The target is CcmA, a bacterial protein involved in determining cell shape: MFNKDEKIKIKDAETIIGPSVKVKGEFNGQGDIIIEGIFEGTLKTANALYVGDKAKVKADIEAKDARVGGEIIGNLKLRGYLEIGPVAKIFGDIEATSLSVAQGAIINGDIKMSHEKQPAAKNGKADETNE

Our starting nanobody, numbered sequentially along its chain, is: EVQLVESGGGLVQPGGSLTLSCAASGFRFDRYSMAWYRQAPGKKRELVAGITAFGVTKYMDSVKGRFTISRDNAKNSVYLQMNSLRAEDTAVYYCAAARFLISPPDYWGQGTLVTVSS

Computed backbone of the complex, before any changes:
Amino acid sequence: MFNKDEKIKIKDAETIIGPSVKVKGEFNGQGDIIIEGIFEGTLKTANALYVGDKAKVKADIEAKDARVGGEIIGNLKLRGYLEIGPVAKIFGDIEATSLSVAQGAIINGDIKMSHEKQPAAKNGKADETNE
Amino acid sequence: EVQLVESGGGLVQPGGSLTLSCAASGFRFDRYSMAWYRQAPGKKRELVAGITAFGVTKYMDSVKGRFTISRDNAKNSVYLQMNSLRAEDTAVYYCAAARFLISPPDYWGQGTLVTVSS
Repeated sequence: MFNKDEKIKIKDAETIIGPSVKVKGEFNGQGDIIIEGIFEGTLKTANALYVGDKAKVKADIEAKDARVGGEIIGNLKLRGYLEIGPVAKIFGDIEATSLSVAQGAIINGDIKMSHEKQPAAKNGKADETNE
Repeated sequence: EVQLVESGGGLVQPGGSLTLSCAASGFRFDRYSMAWYRQAPGKKRELVAGITAFGVTKYMDSVKGRFTISRDNAKNSVYLQMNSLRAEDTAVYYCAAARFLISPPDYWGQGTLVTVSS
């Protein structure tokens, strides 16, 4: 019987591609995806993508949020937040609603900052808010 | 089991300083954004300061220039240096962890009380 703590750690992400693994294909998921190795193809998730500092990803990516520490060649389309680390290299276009970039990152491509919907906070319906 | 344990709270005079500490365990600390929230009696809990997994910081306007958040991934710890304290800073301060700084926290500490009073 295995320790439940180890299972809980594994369950923190729906998909984990380890540092010595190379995968080619299309991944569609609902949970978090962690890439520590090499991935080529298409990545799509309803939740978060994590790309490790030594990972190499050649893919078009669609996710809610992402943290990128390593290398990406391809386009990122995010519905939310992108965090880019100090050794990250991204070659391709980025769409996100907000962006955090650590000093040292290399980004070569277009960045489009999409707006999340803000139906009430713009104008009138937010009368009871203390914004 | 995830634990966030705050320390360093106490009573301090206006204009004084305190350093809050939060020791974290039970999760991949270097993969998380860390934050300090505070809650005064009868008020909503509000974000005071945050620091991303890669070290980028964010502050609420009223504390900019007075408070400094930092992290030490080797010690799994996050700190809040609070300078030039005012009575309005009186609150229970909570350490929190979130996968991304803009996301709702996944984990909370128990809180540490800071009282700024003559």

Every structure we discuss, and every gain, loss or tie, is computed rather than measured.

## Mutant 1: positions 52, 102 and 106

We begin with three nanobody mutations: T52→N in CDR2, and I102→S and D106→A in CDR3. The starting design, our first parent, has no reliable placement on the target, so we cannot say what the old residues touch.

So, the triple mutant versus the parent: the mutant is predicted to bind more weakly. It cannot be placed either, which leaves no contacts to explain the drop. We keep the parent.

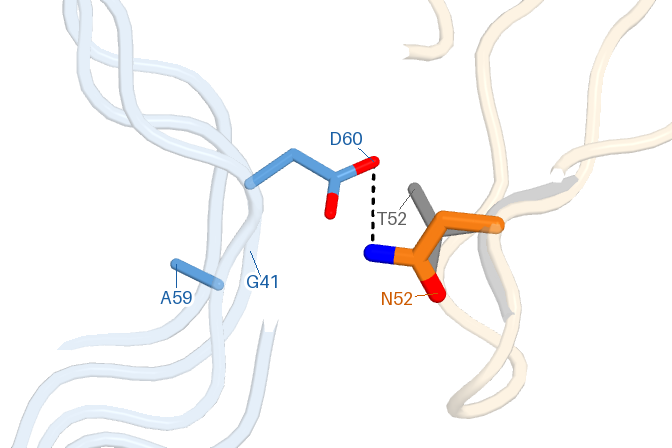
T52→N near target G41, A59 and D60, with the parent laid onto the mutant's pose, the old side chain gray, the new one orange and target residues blue. Each close-up shows one of several predicted models, with close polar atoms joined by dashes; only those that persist from model to model count as bonds in the text.

## Mutant 2: position 99

Next, R99→A trims a long, positive CDR3 side chain to a methyl group. The arginine's partners, if any, are unknown.

The model says R99→A weakens the interface with the target. There is still no dependable pose, but simply removing this arginine appears not to help.

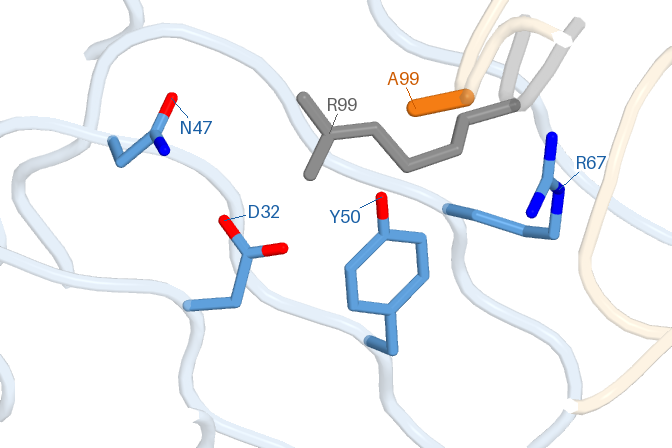
R99→A beside target D32, N47, Y50 and R67.

## Mutant 3: positions 31, 52 and 99

Now we combine R31→Y in CDR1 with T52→N and R99→P, again with no known contacts for the old residues.

Here is the call for this trio: predicted binding is up, and all three mutations pass into the new parent.

We also have an interface to read. Binder Y31 rests against target I34 and hydrogen bonds to target E36. Binder Y31 and P99 each make a backbone hydrogen bond with target R67, while binder N52 lies against target E83. Removing two arginines may ease the approach to the target's positive R67, and proline may stiffen CDR3, but we cannot credit any one mutation.

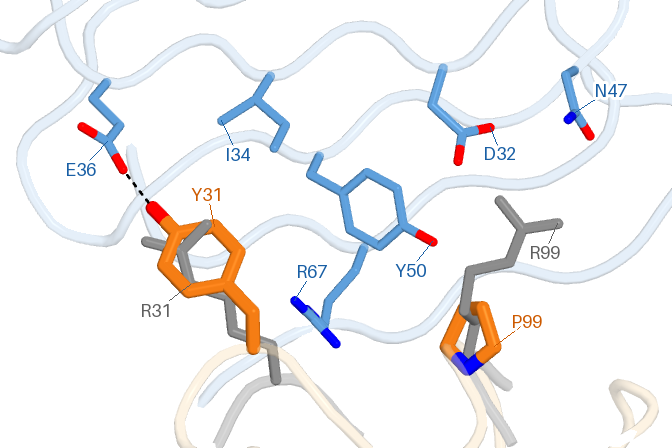
R31→Y and R99→P among target D32, I34, E36, Y50 and R67.

## Mutant 4: positions 26, 27 and 100

This mutant carries G26→Y, F27→Q and F100→I. Binder G26 and F27 have no lasting contact, while F100, in CDR3, nestles among target A48, Y50, D65, A66, R67 and E83.

So, these three versus the parent: the mutant is expected to bind far more weakly, and its placement becomes uncertain. I suspect that branched isoleucine cannot cover the target's strands as the flat ring does, although the CDR1 mutations may contribute.

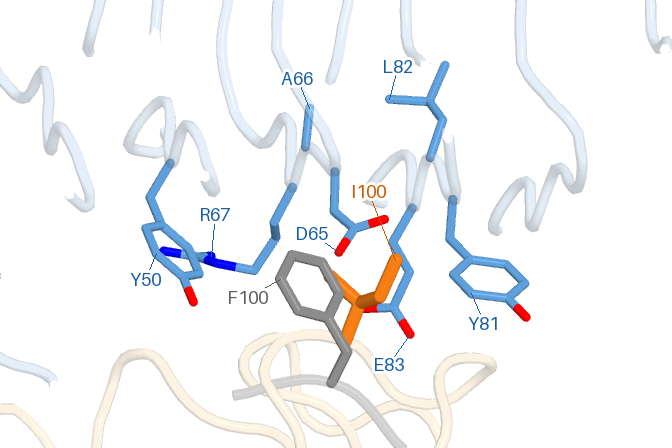
F100→I with target Y50, D65, A66, R67 and E83.

## Mutant 5: positions 28, 54 and 107

Consider R28→K, F54→W and Y107→L. Binder R28 forms a salt bridge with target E36, and binder Y107 grazes target K11. Binder F54, in CDR2, lies across target R67, G69, E83, I84, G85 and P86.

The model says this combination weakens the interface, and it offers no trustworthy pose. Tryptophan may be too bulky for the phenylalanine's site, or lysine may pair less well with the glutamate. We cannot separate those ideas.

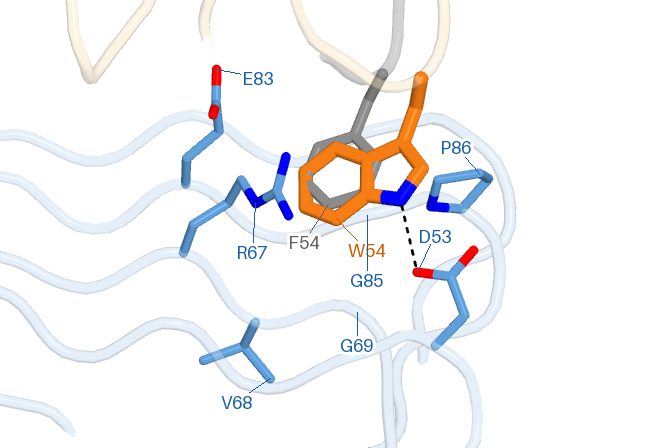
F54→W against target R67, G69, E83, G85 and P86.

## Mutant 6: position 100

Here F100→T comes alone. A small, polar side chain replaces the ring that contacts target A48, Y50, D65, A66, R67 and E83.

The call for F100→T: predicted binding is sharply down, with no settled pose. This time we can assign the effect to a single mutation. This parent probably relies on the ring's broad packing to hold CDR3 in place.

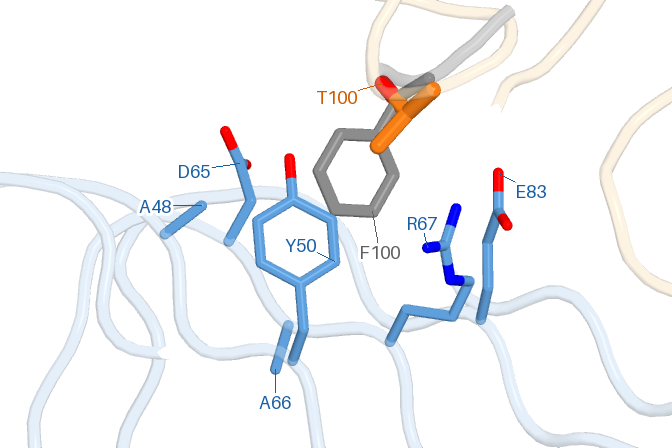
F100→T laid onto the parent's pose, with target A48, Y50, D65, R67 and E83.

## Mutant 7: positions 26, 28 and 54

We turn to G26→W, R28→H and F54→E. Binder G26 has no regular partner, R28 pairs with target E36, and binder F54 covers the patch around target G69, G85 and P86.

Set against the parent, this mutant is predicted to bind much more weakly, and it cannot be positioned reliably. Burying glutamate's charge where a ring lay, near target E83, is plausibly costly, though it is only one of three changes.

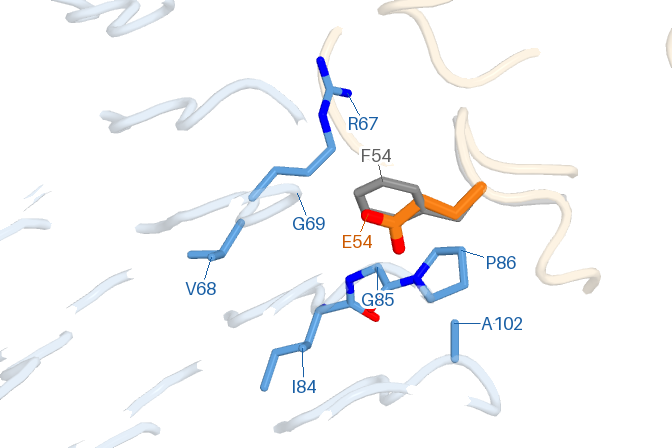
F54→E laid onto the parent's pose, near target R67, G69, I84, G85 and P86.

## Mutant 8: positions 27, 31 and 32

F27→H, Y31→L and Y32→V all fall in CDR1. Binder F27 makes no persistent contact, Y31 engages target I34, E36 and R67, and binder Y32 brushes target I10, K11 and R67.

The model says these mutations leave the interface about as strong as before, so the parent stays. Binder L31 keeps the backbone bond with target R67 but loses the tyrosine's other contacts. Binder H27 now meets target I10, and binder V32 just reaches target R67. The new packing may offset the losses, or the tyrosines may add little in this pose.

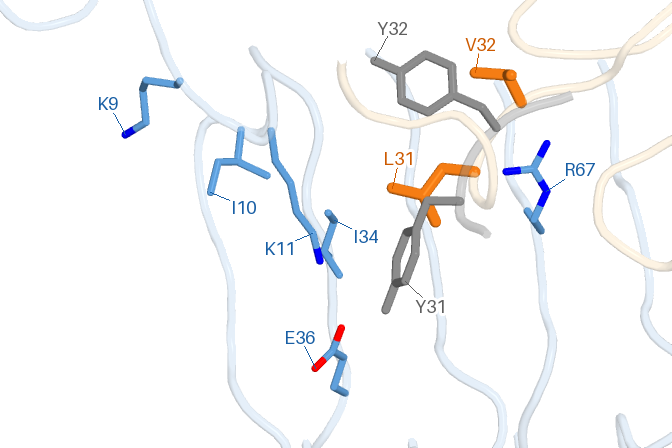
Y31→L and Y32→V with target I10, K11, I34, E36 and R67.

## Mutant 9: positions 28, 54 and 107

Now take R28→S, F54→N and Y107→F. The old residues supply, respectively, the salt bridge to target E36, the packing around target G85 and P86, and a glancing contact with target K11.

Here is the call for this set: computed binding is far down, and the pose is unresolved. Tryptophan, glutamate and asparagine at binder position 54 have each appeared in a losing mutant. That suggests phenylalanine suits the site, with the caveat that binder R28 changes every time too.

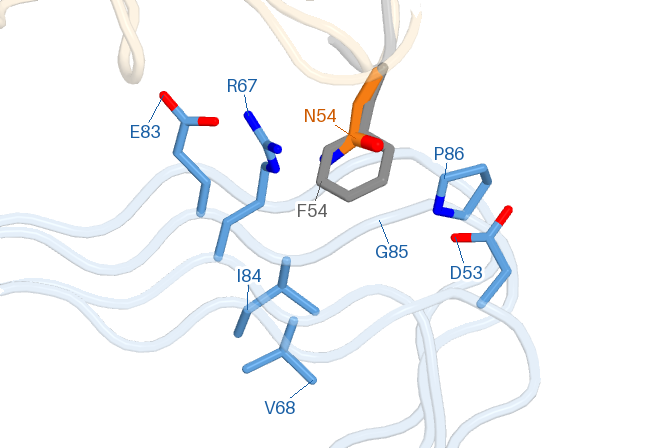
F54→N laid onto the parent's pose, beside target R67, E83, I84, G85 and P86.

## Mutant 10: position 101

L101→F enlarges a CDR3 residue that only skims target E83.

So, L101→F versus the parent: we expect the mutant to bind more weakly. No clear pose emerges, and the leucine's faint contact does not explain the loss. Perhaps the rigid ring disturbs the shape of the loop.

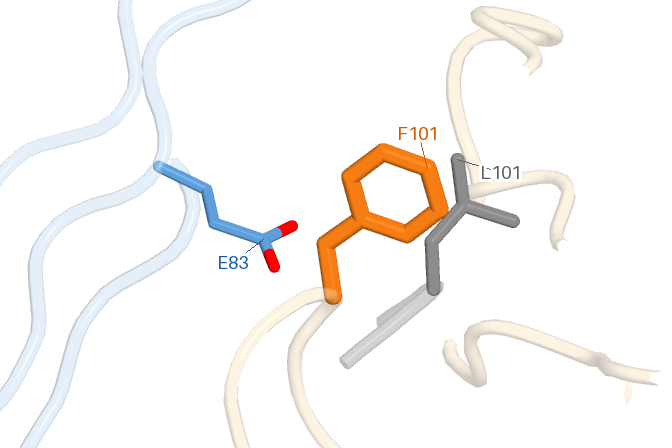
L101→F next to target E83.

## Mutant 11: positions 32, 100 and 102

Next come Y32→L, F100→I and I102→Y. Binder Y32 lightly touches target I10, K11 and R67. Binder F100 spans the strand surface that includes target Y50 and R67, and binder I102 leans on target Y81.

The model says the three greatly weaken the interface, leaving the nanobody without a convincing placement. This resembles the other replacements of F100 in this parent, so the missing ring is the likeliest cause.

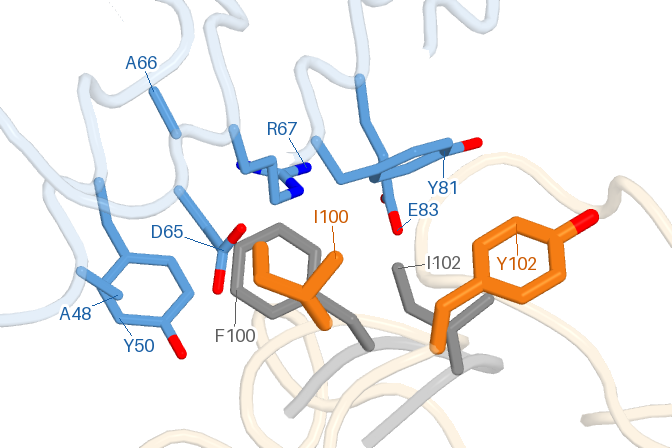
F100→I and I102→Y among target A48, Y50, R67, Y81 and E83.

## Mutant 12: position 102

What about I102→Q alone? It puts a polar amide in place of the hydrocarbon lying against target Y81.

The call for I102→Q: predicted binding is essentially flat, and we retain the parent. Binder Q102 still rests on target Y81. Apparently this contact does not require a strongly hydrophobic side chain.

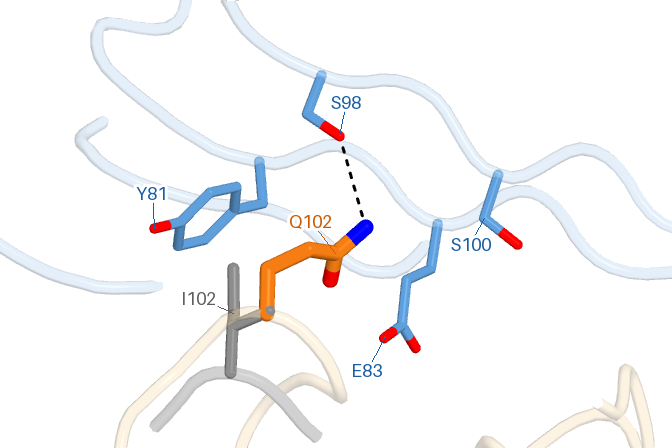
I102→Q with target Y81, E83, S98 and S100.

## Mutant 13: positions 28, 32 and 52

This one joins R28→Y, Y32→V and N52→R. Binder R28 bridges to target E36, binder Y32 makes only marginal contacts, and binder N52 sits against target E83.

Compared with the parent, the mutant binds far more weakly in the prediction, and its pose is uncertain. You might expect arginine to welcome a nearby glutamate, but it may not have room here. The lost salt bridge could matter as well.

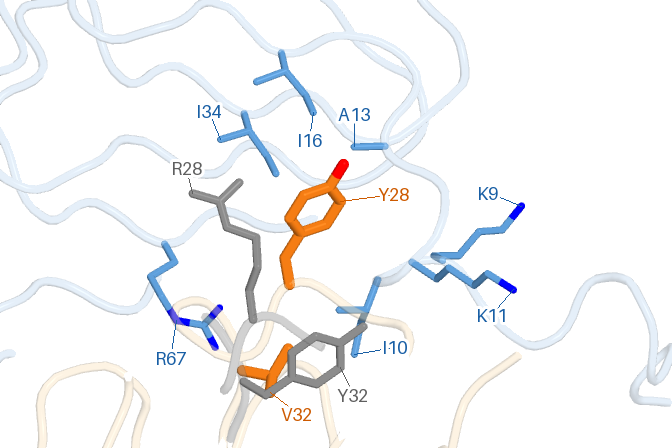
R28→Y and Y32→V near target K9, I10, K11, I34 and R67.

## Mutant 14: positions 28, 102 and 106

We try R28→S, I102→F and D106→E. In that order, the old residues pair with target E36, press on target Y81 and graze target K11.

The model says these leave the strength of the interface roughly intact, so none is carried forward.

The nanobody does move. Binder S28 lies along target K9, I10 and K11, hydrogen bonding to their backbone. Binder F102 contacts target Y81 and S98, with a backbone bond to that tyrosine, while binder E106 has no steady partner. Binder N52 gains a hydrogen bond to target S100, and binder L101 a backbone bond with target E83. The salt bridge therefore seems dispensable when other contacts compensate.

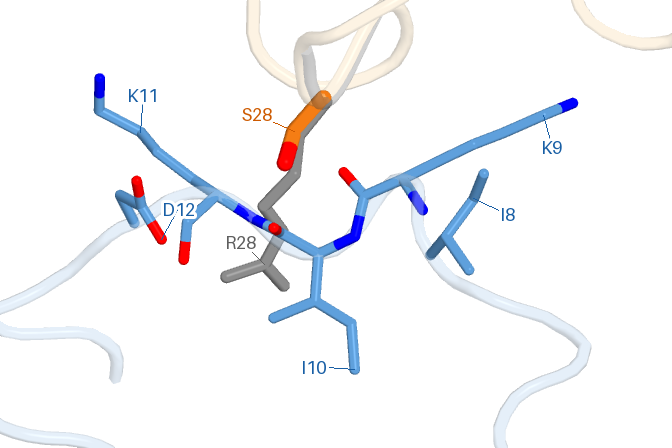
R28→S along target I8 through D12, with the parent laid onto the mutant's pose.

## Mutant 15: position 53

A53→S adds a hydroxyl to a CDR2 alanine that sits against target R67.

Here is the call for A53→S: predicted binding is strongly up, and this mutant becomes the parent.

Binder S53 keeps the packing and adds a hydrogen bond to target R67. The pose adjusts, and binder Y31 gives up its backbone bond with that arginine. Serine probably works because it offers the arginine a polar partner while remaining small enough to fit.

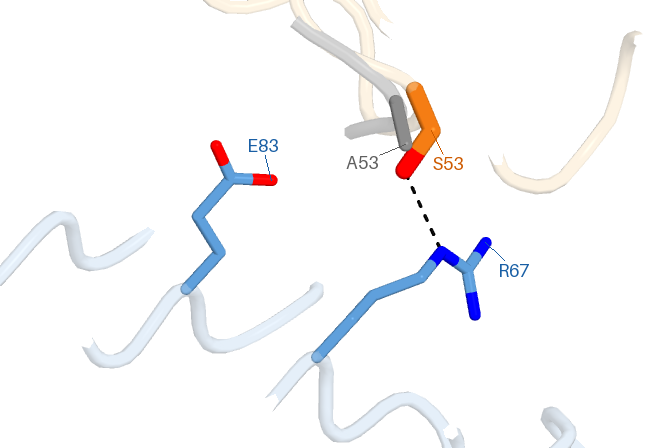
A53→S beside target R67 and E83, with the alanine design laid onto the mutant's pose.

## Mutant 16: position 26

On this new parent, G26→L adds a hydrophobic side chain at a CDR1 position with no sustained target contact.

So, G26→L versus the parent: they are predicted to bind about the same, and we keep glycine. Although the pose shifts, leucine finds no lasting partner either. This position seems to lie outside the interface.

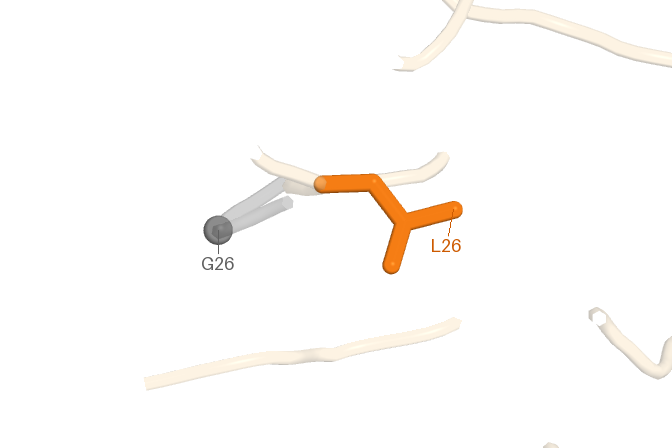
G26→L, with the parent laid onto the mutant's pose and no target residue near enough to draw.

## Mutant 17: position 52

N52→H swaps an amide for an imidazole ring where CDR2 meets target E83.

The model says N52→H severely weakens the interface, and it can no longer place the nanobody with confidence. Together with the earlier mutant containing N52→R, this suggests that larger side chains fit poorly here.

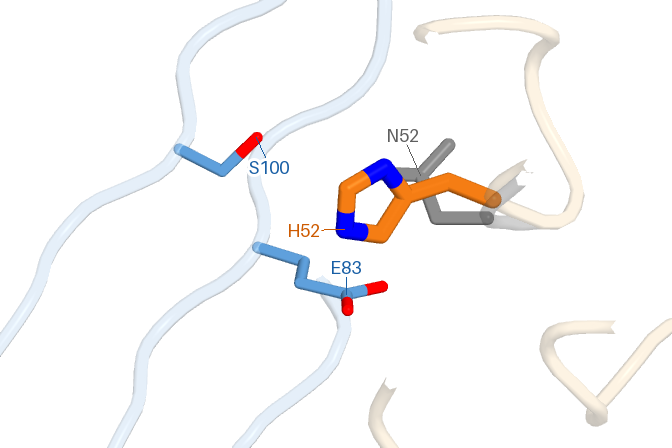
N52→H laid onto the parent's pose, near target E83 and S100.

## Mutant 18: positions 100, 102 and 104

Now we make F100→T, I102→S and P104→R, all in CDR3. In this parent, binder F100 contacts target A48, D65, A66, R67 and E83. Binder I102 rests on target Y81, and binder P104 has no stable contact.

The call for these three: predicted binding is far up, and we carry them all forward.

The nanobody settles differently. Binder T100 lies against target Y81 and E83, binder S102 stays on target Y81, and binder R104 finds no regular partner. In CDR1, R28 gains packing on target I34, while binder Y32 hydrogen bonds to target D32 and leans on target Y50. Binder F54 loses a contact with target V68.

Remember that F100→T alone is very damaging in the earlier parent. Here it accompanies binder S53, S102 and R104. Removing a proline and shrinking two side chains may reshape CDR3 and let CDR1 engage more fully, but no mutant isolates the cause.

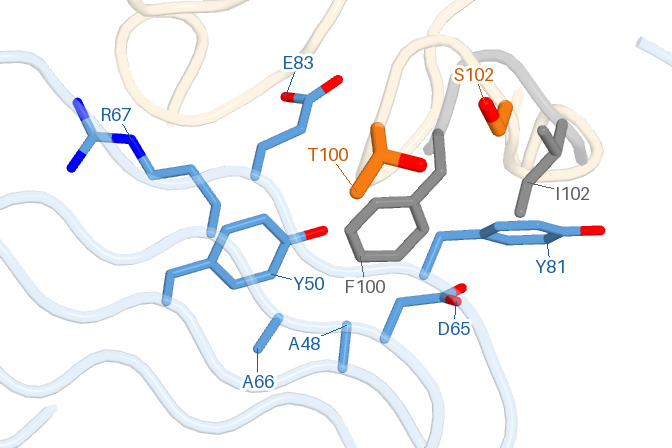
F100→T and I102→S with target A48, Y50, D65, R67, Y81 and E83.

## What CcmA wants from a binder

Mutant 18 is the best design overall, with a confidently modelled interface and far stronger predicted binding than the start. It carries R31→Y, T52→N, A53→S, R99→P, F100→T, I102→S and P104→R.

Its sequence is: EVQLVESGGGLVQPGGSLTLSCAASGFRFDYYSMAWYRQAPGKKRELVAGINSFGVTKYMDSVKGRFTISRDNAKNSVYLQMNSLRAEDTAVYYCAAAPTLSSRPDYWGQGTLVTVSS

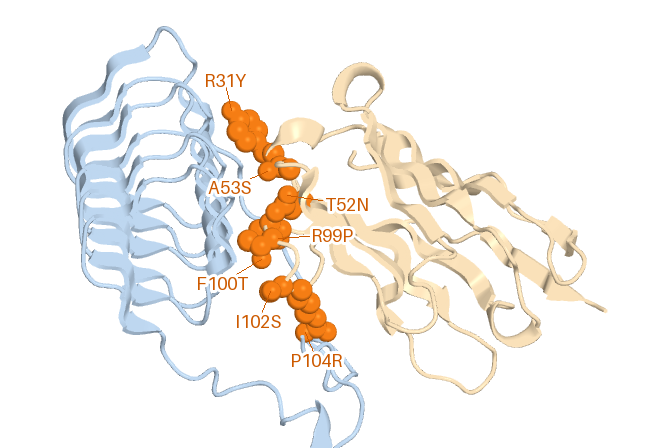
The whole final complex, with the target pale blue, the binder pale orange and side chains that differ from the start as orange spheres.

The predictions favor a binder that brings all three CDRs onto the target's strands and adjoining loops. The clearest evidence is in CDR2: a compact N52 against target E83, and a small hydroxyl at binder position 53 to bond with target R67. Binder F54 appears well matched to the patch around target G69, G85 and P86, though it is never changed alone.

In CDR1, the favored design has R28 and Y31 engaging target I34 and E36, and binder Y32 reaching target D32 and Y50. These side chains combine packing with polar bonds, although each is replaceable in some combination in an earlier parent.

In CDR3, the predictions favor P99 against target A48, Y50 and D65, and small polar residues at binder positions 100 and 102 beside target Y81. Binder L101 adds a backbone bond with target E83, and binder S103 a hydrogen bond to target D65. One possible liability remains, since binder D106 sits near the similarly charged target D32.

The predictions discourage larger residues at binder position 52, phenylalanine at 101 and, less certainly, replacing F54. They also discourage removing the ring at binder position 100 by itself: threonine is favored there only in company with the other CDR2 and CDR3 mutations.